# Designing a minibinder for Ribonuclease 3

The target is Ribonuclease 3 from Rhodospirillaceae.

Target sequence: MKSNSINLSVLSNILYHKFKNIEVLRQAITHASASSRTWNAYERLEFLGDRVLALIVAEQLLERFPREREGAIAKRHVNLVRCEALAKVARTIHLGKFLILSKGEENAGSRNSNTILSDAMEAVIGALHFDGGIEAARRFVRVEWNKLLEVDLIPPQDPKTTLQEWAQSHKLALPHYTITDQSGPAHSPQFTVQVIVDGYEPSIGVGRSKRSAEQSAAAKLIKLVSE

Starting binder sequence: MTEDEVFELLAKQRERFVEELFPEDSDEEELESVLAIFREIVDQIERRFENGNGDPELFDEFFEELAESSPEELEELFEKYFKKR

Backbone model:
């Protein structure tokens, strides 16, 4: 049987930080179910880590997207610090294997729970900050969140709405959509739709419904005007 | 290569080694050794960028070779690129 000290050493190396007080790391991976005292579990470190992560991600977003307005940055920020993003990073570093859980929580599958993984991930970030300061936390977050910053996690706005807003911002007439073809059997139709904006070549979209074909056409025209 | 690009590539390679070495019956001592080398690599990268010695050609060569390396080759690779002065 391997000792708890060797498991914490592995986790410490995953976190790129040699802890001055290893018990801070042990606290960060201890679920309340496994501790008779709340201050020995991860909730207090989670509180700190939530704020630390939010700060570091905000810094990275401003550096990476210097021309985006605050509203767009805020939408990206929400996606990067939400439960799903934290759980994804936790799974990438195999944090679940290190969690200290009661037998009841273990049997319930809590080691793979997105909520528990997210909370523990924030607690680990809090532990890094508490033990090593902001630079220790920033190092870890920079390494592990950088890939997430490249992916646009904000769902694209409805292409028809986006094209309409673009046309209005350029003082153009509203986009005009026309069905140019409808084929296929009645139970599985295919629509071809053309969208026209004054001053630009028409774009063609195809879809199984009129709406999806319009969305496709709008998306293509947006791509052309964004060149 | 920028510092962010270097860390992105490093994280990707570490993830590959961890996935290879982190099955249920893996040798925890080998995993610990590999992860400790990655921690030292991070230290060396940070020192080089802090000192203005971020040498993009060094990192290009390192990552090309790292991408082809196995866990057993990692310590030798680290010594080749980071311990020689």
């Amino acid at each position: 049987m391997k000792s708890n000290s060797i498991n914490l050493s592995v986790l410490s190396n995953i976190l790129y930080h040699k802890f001055k007080n290893i018990e801070v790391l042990r606290q960060a991976i201890t679920h309340a179910s496994a501790s008779s005292r709340t201050w020995n579990a991860y909730e207090r470190l989670e509180f700190l880590g939530d704020r630390v992560l939010a700060l570091i991600v905000a810094e990275q977003l401003l550096e990476r997207f210097p021309r985006e307005r605050e509203g767009a940055i805020a939408k990206r920020h929400v996606n990067l610090v939400r439960c799903e993003a934290l759980a994804k990073v936790a799974r990438t570093i195999h944090l679940g294997k290190f969690l200290i859980l009661s037998k009841g929580e273990e049997n319930a599958g809590s080691r793979n729970s997105n909520t528990i993984l997210s909370d523990a991930m924030e607690a680990v970030i809090g532990a890094l900050h508490f033990d090593g300061g902001i630079e220790a936390a920033r190092r870890f977050v920079r390494v592990e969140w950088n890939k997430l910053l490249e992916v646009d996690l904000i769902p694209p706005q409805d292409p028809k709405t986006t094209l309409q807003e673009w046309a209005q911002s350029h003082k153009l007439a509203l986009p005009h959509y026309t069905i140019t073809d409808q084929s296929g059997p009645a139970h599985s139709p295919q629509f071809t739709v053309q969208v026209i904006v004054d001053g630009y070549e028409p774009s063609i979209g195809v879809g199984r419904s009129k709406r999806s074909a319009e969305q496709s056409a709008a998306a293509k025209l947006i791509k052309l005007v964004s060149e | 290569m920028t510092e962010d690009e270097v860390f992105e590539l490093l994280a990707k390679q570490r993830e590959r080694f961890v996935e290879e070495l982190f099955p249920e019956d893996s040798d925890e001592e080998e995993l610990e050794s590999v992860l400790a080398i990655f921690r030292e690599i991070v230290d060396q990268i940070e020192r080089r960028f802090e000192n203005g010695n971020g040498d993009p050609e060094l990192f290009d060569e390192f990552f090309e070779e790292l991408a082809e390396s196995s866990p057993e080759e990692l310590e030798e690779l680290f010594e080749k690129y980071f311990k020689k002065r």

All structures and binding effects here are computed estimates that await experimental testing.

## Nonpolar contacts along the binder's helices

With E3S, A11G and L35N, the binder's predicted affinity for the target falls. In the starting design, E3 and A11 on helix 1 form a salt bridge with target R142 and touch target V143, respectively, while L35 on helix 2 rests against target N13 and I14. The edits remove a charge and some nonpolar surface, but the variant has no reliable placement, and their effects cannot be separated.

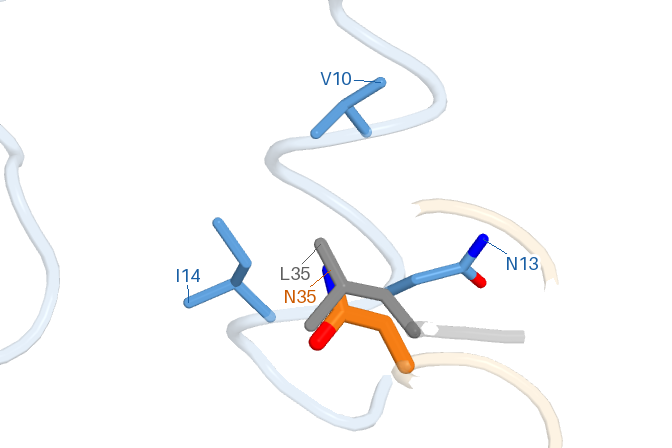
Binder edit L35N near target V10, N13 and I14, with the old side chain gray, the new one orange and target residues blue. The close-ups each come from a single predicted structure, whose polar contacts are dashed; the text follows the consensus of the predictions, so the two can differ.

The prediction for F22H places it below the working design, still the starting sequence. Binder F22 lies against target H94, K97 and F98 and makes a backbone hydrogen bond with K97. The variant's position is uncertain, but the more polar histidine ring probably suits this patch less well.

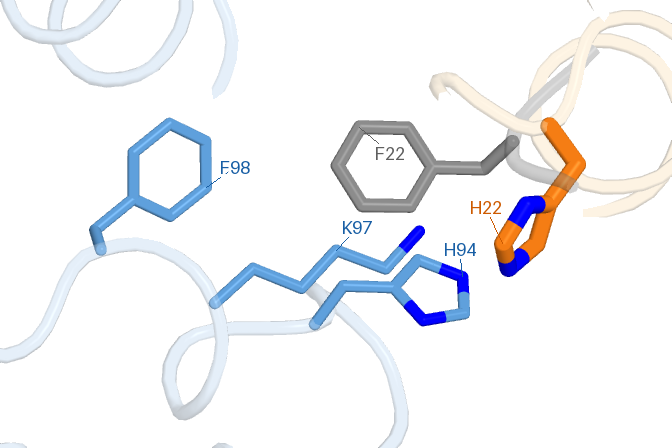
Binder edit F22H near target H94, K97 and F98.

The variant carrying E8K and L35M is predicted to be a stronger binder and becomes the working design. Binder E8 sat near the like charge of target E150, and lysine replaces that repulsion with a salt bridge. Binder M35 keeps leucine's contacts with target N13 and I14, while binder R14 loses a hydrogen bond to the I14 backbone. The charge reversal is a plausible source of the gain, though it is not tested alone.

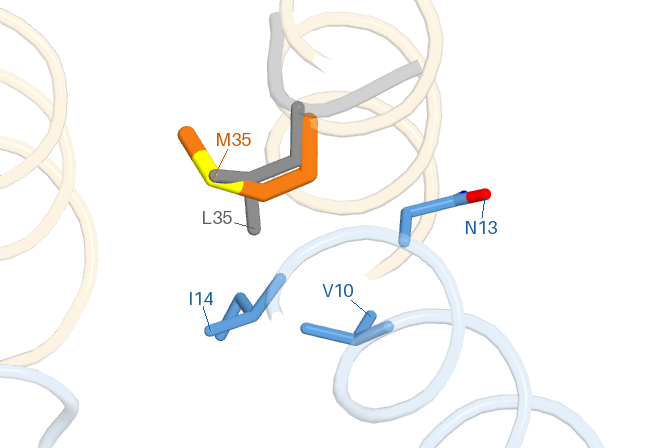
Binder edit L35M near target V10, N13 and I14.

## The target's arginines and the segment from N13 to K18

Modeling suggests that, upon D4R, R39D and E46Q, the binder loses much of its affinity. Binder D4 had paired with target R64 and R142, and binder E46 with target R139. Binder R39 had hydrogen-bonded to target N13 and lain along Y16 and H17. No dependable complex emerges, plausibly in part because two acids facing arginines are gone and one is replaced by a like charge.

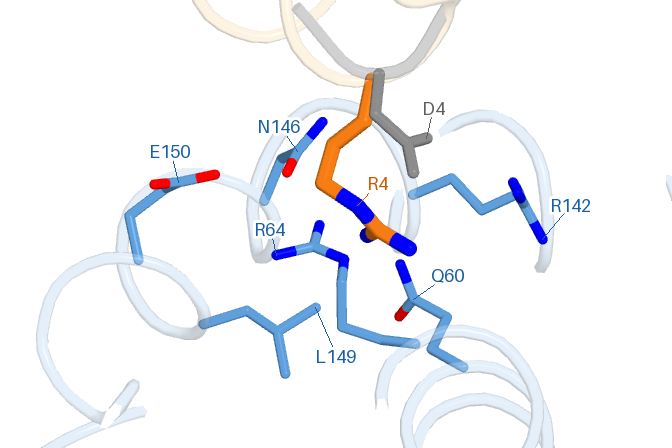
Binder edit D4R, overlaid on the earlier pose, near target R64, R142, N146 and E150.

Once E46K is made, the predicted interaction is severely undermined. The acid at binder position 46, on helix 2, both touched target R139 and formed a salt bridge with it. The variant cannot be placed with confidence, but lysine would set one positive charge against another, which likely explains the loss.

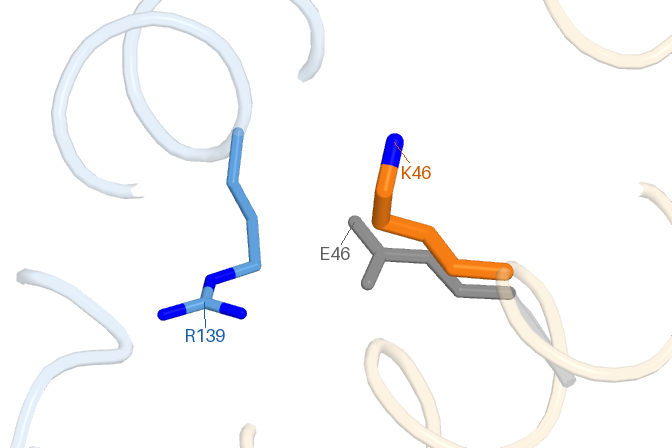
Binder edit E46K near target R139.

With R39Y, the computed affinity drops sharply. Binder R39 offered a long, flexible chain to target Y16 and H17, as well as its hydrogen bond to N13. A broad, rigid ring may fit this surface poorly, although the model gives no trustworthy arrangement in which to check.

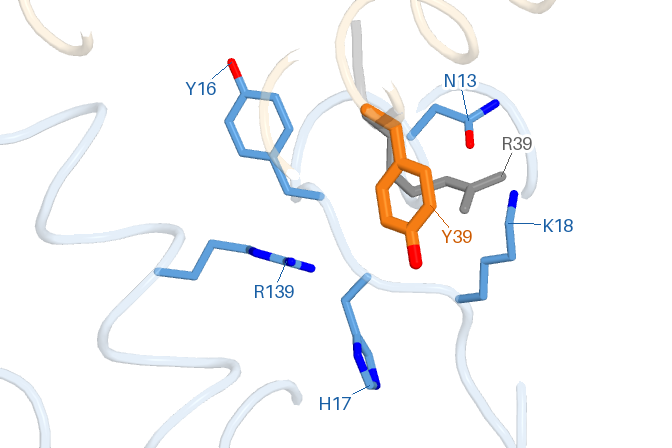
Binder edit R39Y near target N13, Y16, H17 and K18.

## The target's surface around H94 and Y16

The prediction for E19D puts it above the working design, and the edit is kept. Aspartate on binder helix 1 holds the same hydrogen bond to target H94 that glutamate made, and binder R14 gains one to the backbone of target T92. The shorter side chain may give up less freedom on binding, but the contacts only partly explain the improvement.

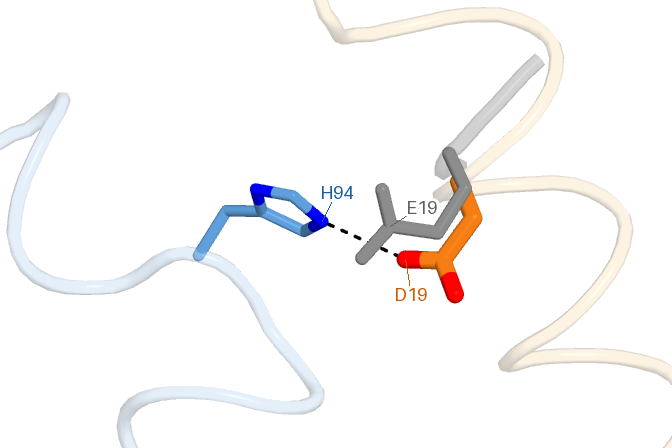
Binder edit E19D near target H94.

The variant with A11Y and R14V is expected to be a far weaker binder and has no well-defined bound position. Binder A11 sat against target V143, where tyrosine may be too large. Valine can supply neither binder R14's salt bridge to target E144 nor its hydrogen bond to the T92 backbone. Either edit, or both, could be responsible.

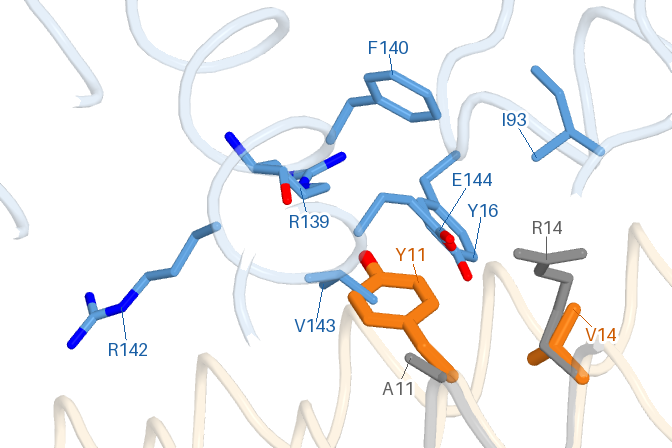
Binder edits A11Y and R14V, overlaid on the earlier pose, near target Y16, I93, V143 and E144.

Modeling indicates that R39D, this time alone, costs the binder much of its affinity. Binder R39 now also touches target K18, a like charge, so an acid might seem a good match. Yet no convincing complex forms. Aspartate is probably too short and polar to replace arginine's contact with target Y16, H17 and K18.

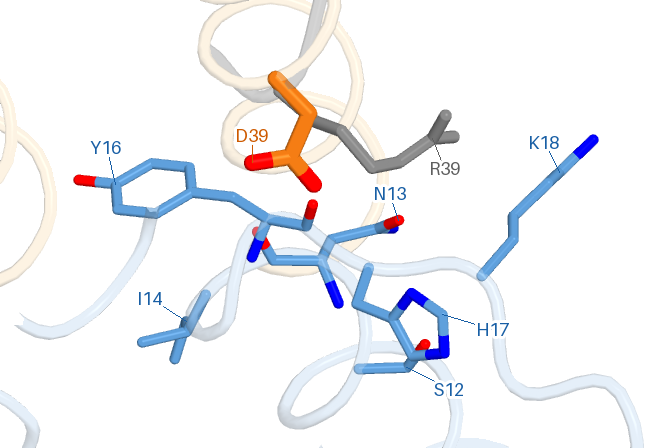
Binder edit R39D, overlaid on the earlier pose, near target N13, Y16, H17 and K18.

## The target's first helix and the neighboring surface

Once A11G and E32N are made, the predicted interaction is strengthened, and both edits carry forward. Binder G11 only grazes target V143 and E144. Like the glutamate before it, binder N32 touches target S9 and V10 and hydrogen-bonds to S9, but it adds contact with I6 and hydrogen bonds to N13 and the V10 backbone. An amide can both donate and accept, which may suit this site. Binder R14 also gains contacts with target Y16 and T92, so neither edit earns sole credit. Glycine's presence here shows that A11G need not have caused the first design's loss.

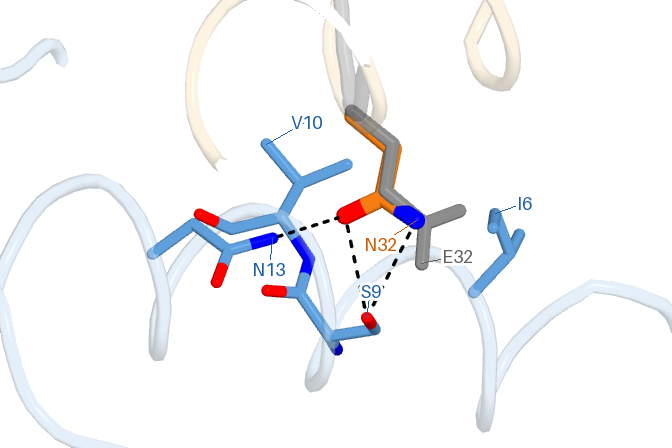
Binder edit E32N near target I6, S9, V10 and N13.

With N32L, the modeled affinity falls. Binder L32 still touches target S9 and V10 and keeps a backbone hydrogen bond with N13, but the side-chain hydrogen bonds and the contact with I6 disappear. Binder M35 also loses touch with target N13. Since leucine and asparagine are similar in shape, the polar amide appears to be what matters.

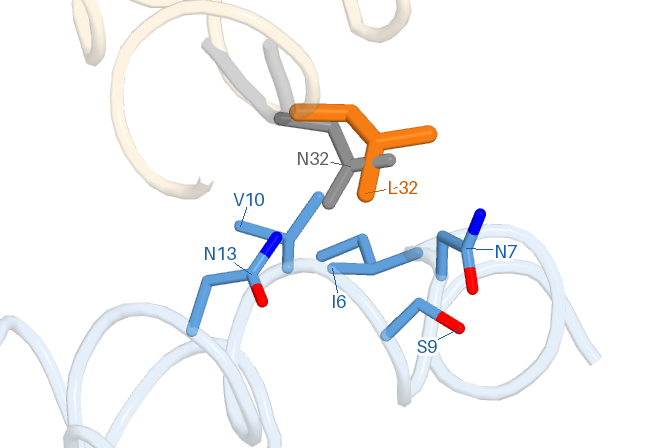
Binder edit N32L near target I6, S9, V10 and N13.

For F7Y, V18L and E46D together, the prediction lies above the working design, and all three are adopted. Binder Y7 keeps phenylalanine's contacts with target R142 and V143. Binder L18 stays on target I14 and exchanges H94 for I93, a more hydrophobic partner. Binder D46 has less contact with target R139 but preserves the salt bridge. Meanwhile, binder R14 moves its hydrogen bonds from target T92 to Y16 and the I14 backbone. Better nonpolar packing may contribute, but no edit is isolated.

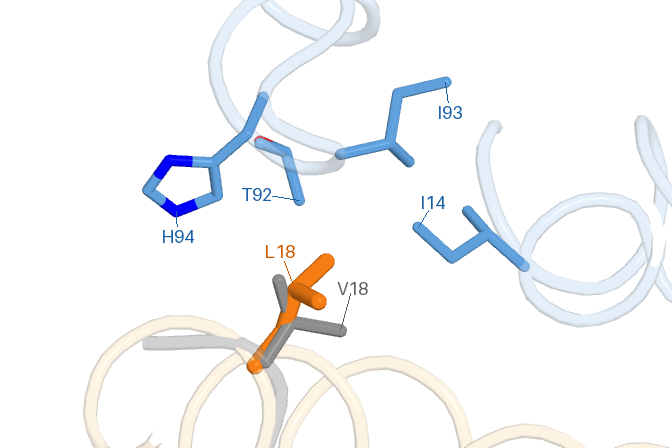
Binder edit V18L near target I14, T92, I93 and H94.

The variant bearing E28A and L31M is predicted to bind about equally well, and the working design stays unchanged. On binder helix 2, A28 still meets target I6 and M31 still meets target V10. These positions seem to need modest nonpolar contact more than a particular side chain.

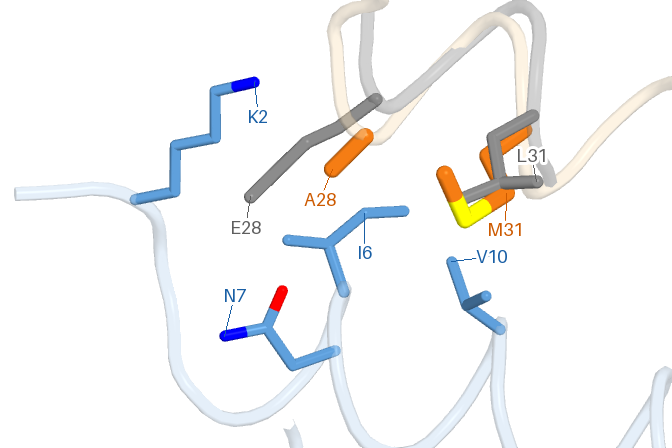
Binder edits E28A and L31M near target I6 and V10.

## Side chains facing F98, Y16 and R139

Modeling suggests that, with K8R, F22L and V42A, the binder roughly retains its affinity, and the edits are not carried forward. Binder R8 maintains the salt bridge to target E150. Binder L22 keeps target H94 and K97 but no longer reaches F98, and binder A42 still touches target Y16 and R139. Elsewhere, binder D4 switches from target R64 to R142. Set beside F22H, this suggests that position 22 needs hydrophobicity more than a ring.

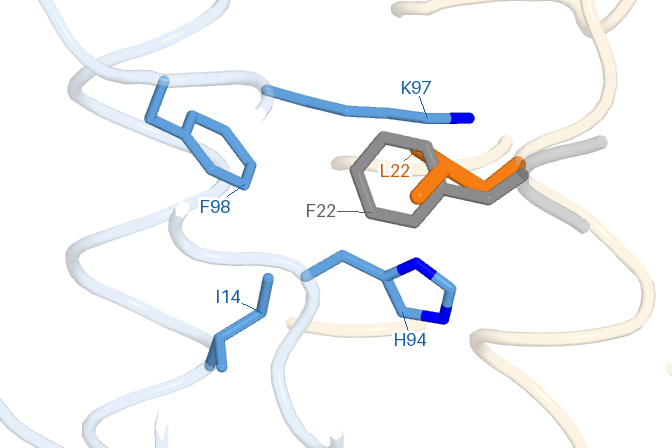
Binder edit F22L near target H94, K97 and F98.

Once R39L and V42A are made, the predicted interaction is about the same, so the working design stands. Binder L39 gives up the hydrogen bond to target N13, but it covers Y16, H17 and K18 and removes the like charge beside K18. Binder A42 again keeps valine's partners. Given the results for tyrosine and aspartate, position 39 appears to need an aliphatic stretch more than a positive charge.

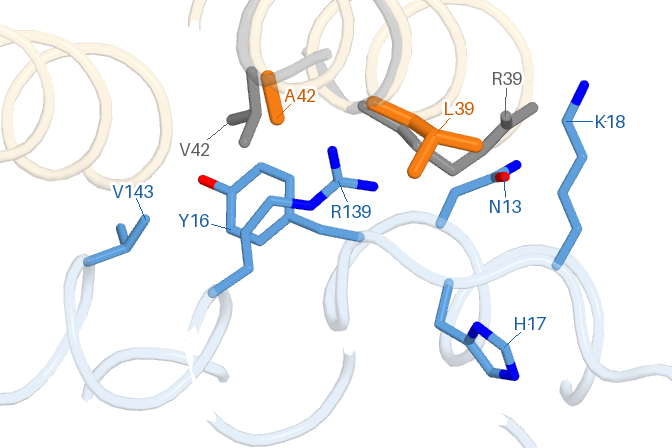
Binder edits R39L and V42A near target N13, Y16, H17, K18 and R139.

## What the target asks of a binder

The best design overall carries F7Y, E8K, A11G, V18L, E19D, E32N, L35M and E46D. It is predicted to bind far better than the starting design, with a confidently modeled interface.

Final binder sequence: MTEDEVYKLLGKQRERFLDELFPEDSDEEELNSVMAIFREIVDQIDRRFENGNGDPELFDEFFEELAESSPEELEELFEKYFKKR

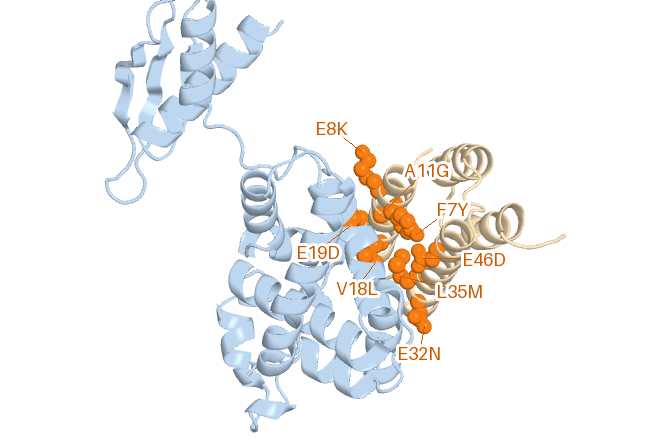
The final complex, with the target pale blue, the binder pale orange and side chains that differ from the start as orange spheres.

The predictions favor complementary charges: acids at binder positions 3 and 4 near target R142 and R64, acids at 43 and 46 facing target R139, and lysine or arginine at 8 facing target E150. They also favor hydrogen bonds from binder N32 to the target's first helix, from binder D19 to target H94, and from binder R14 to target Y16 and I14, alongside its salt bridge to E144.

For packing, the favored binder has an aromatic residue at 7, a small one at 11, leucine at 18, phenylalanine or leucine at 22, methionine or leucine at 35, and arginine or leucine at 39. Positions 28, 31 and 42 tolerate the substitutions tried. Several of these preferences rest only on combined edits or modeled contacts. The clearest things to avoid in the binder are lysine at 46, tyrosine or aspartate at 39, histidine at 22 and leucine at 32, along with a bulky residue at 11 combined with the loss of R14.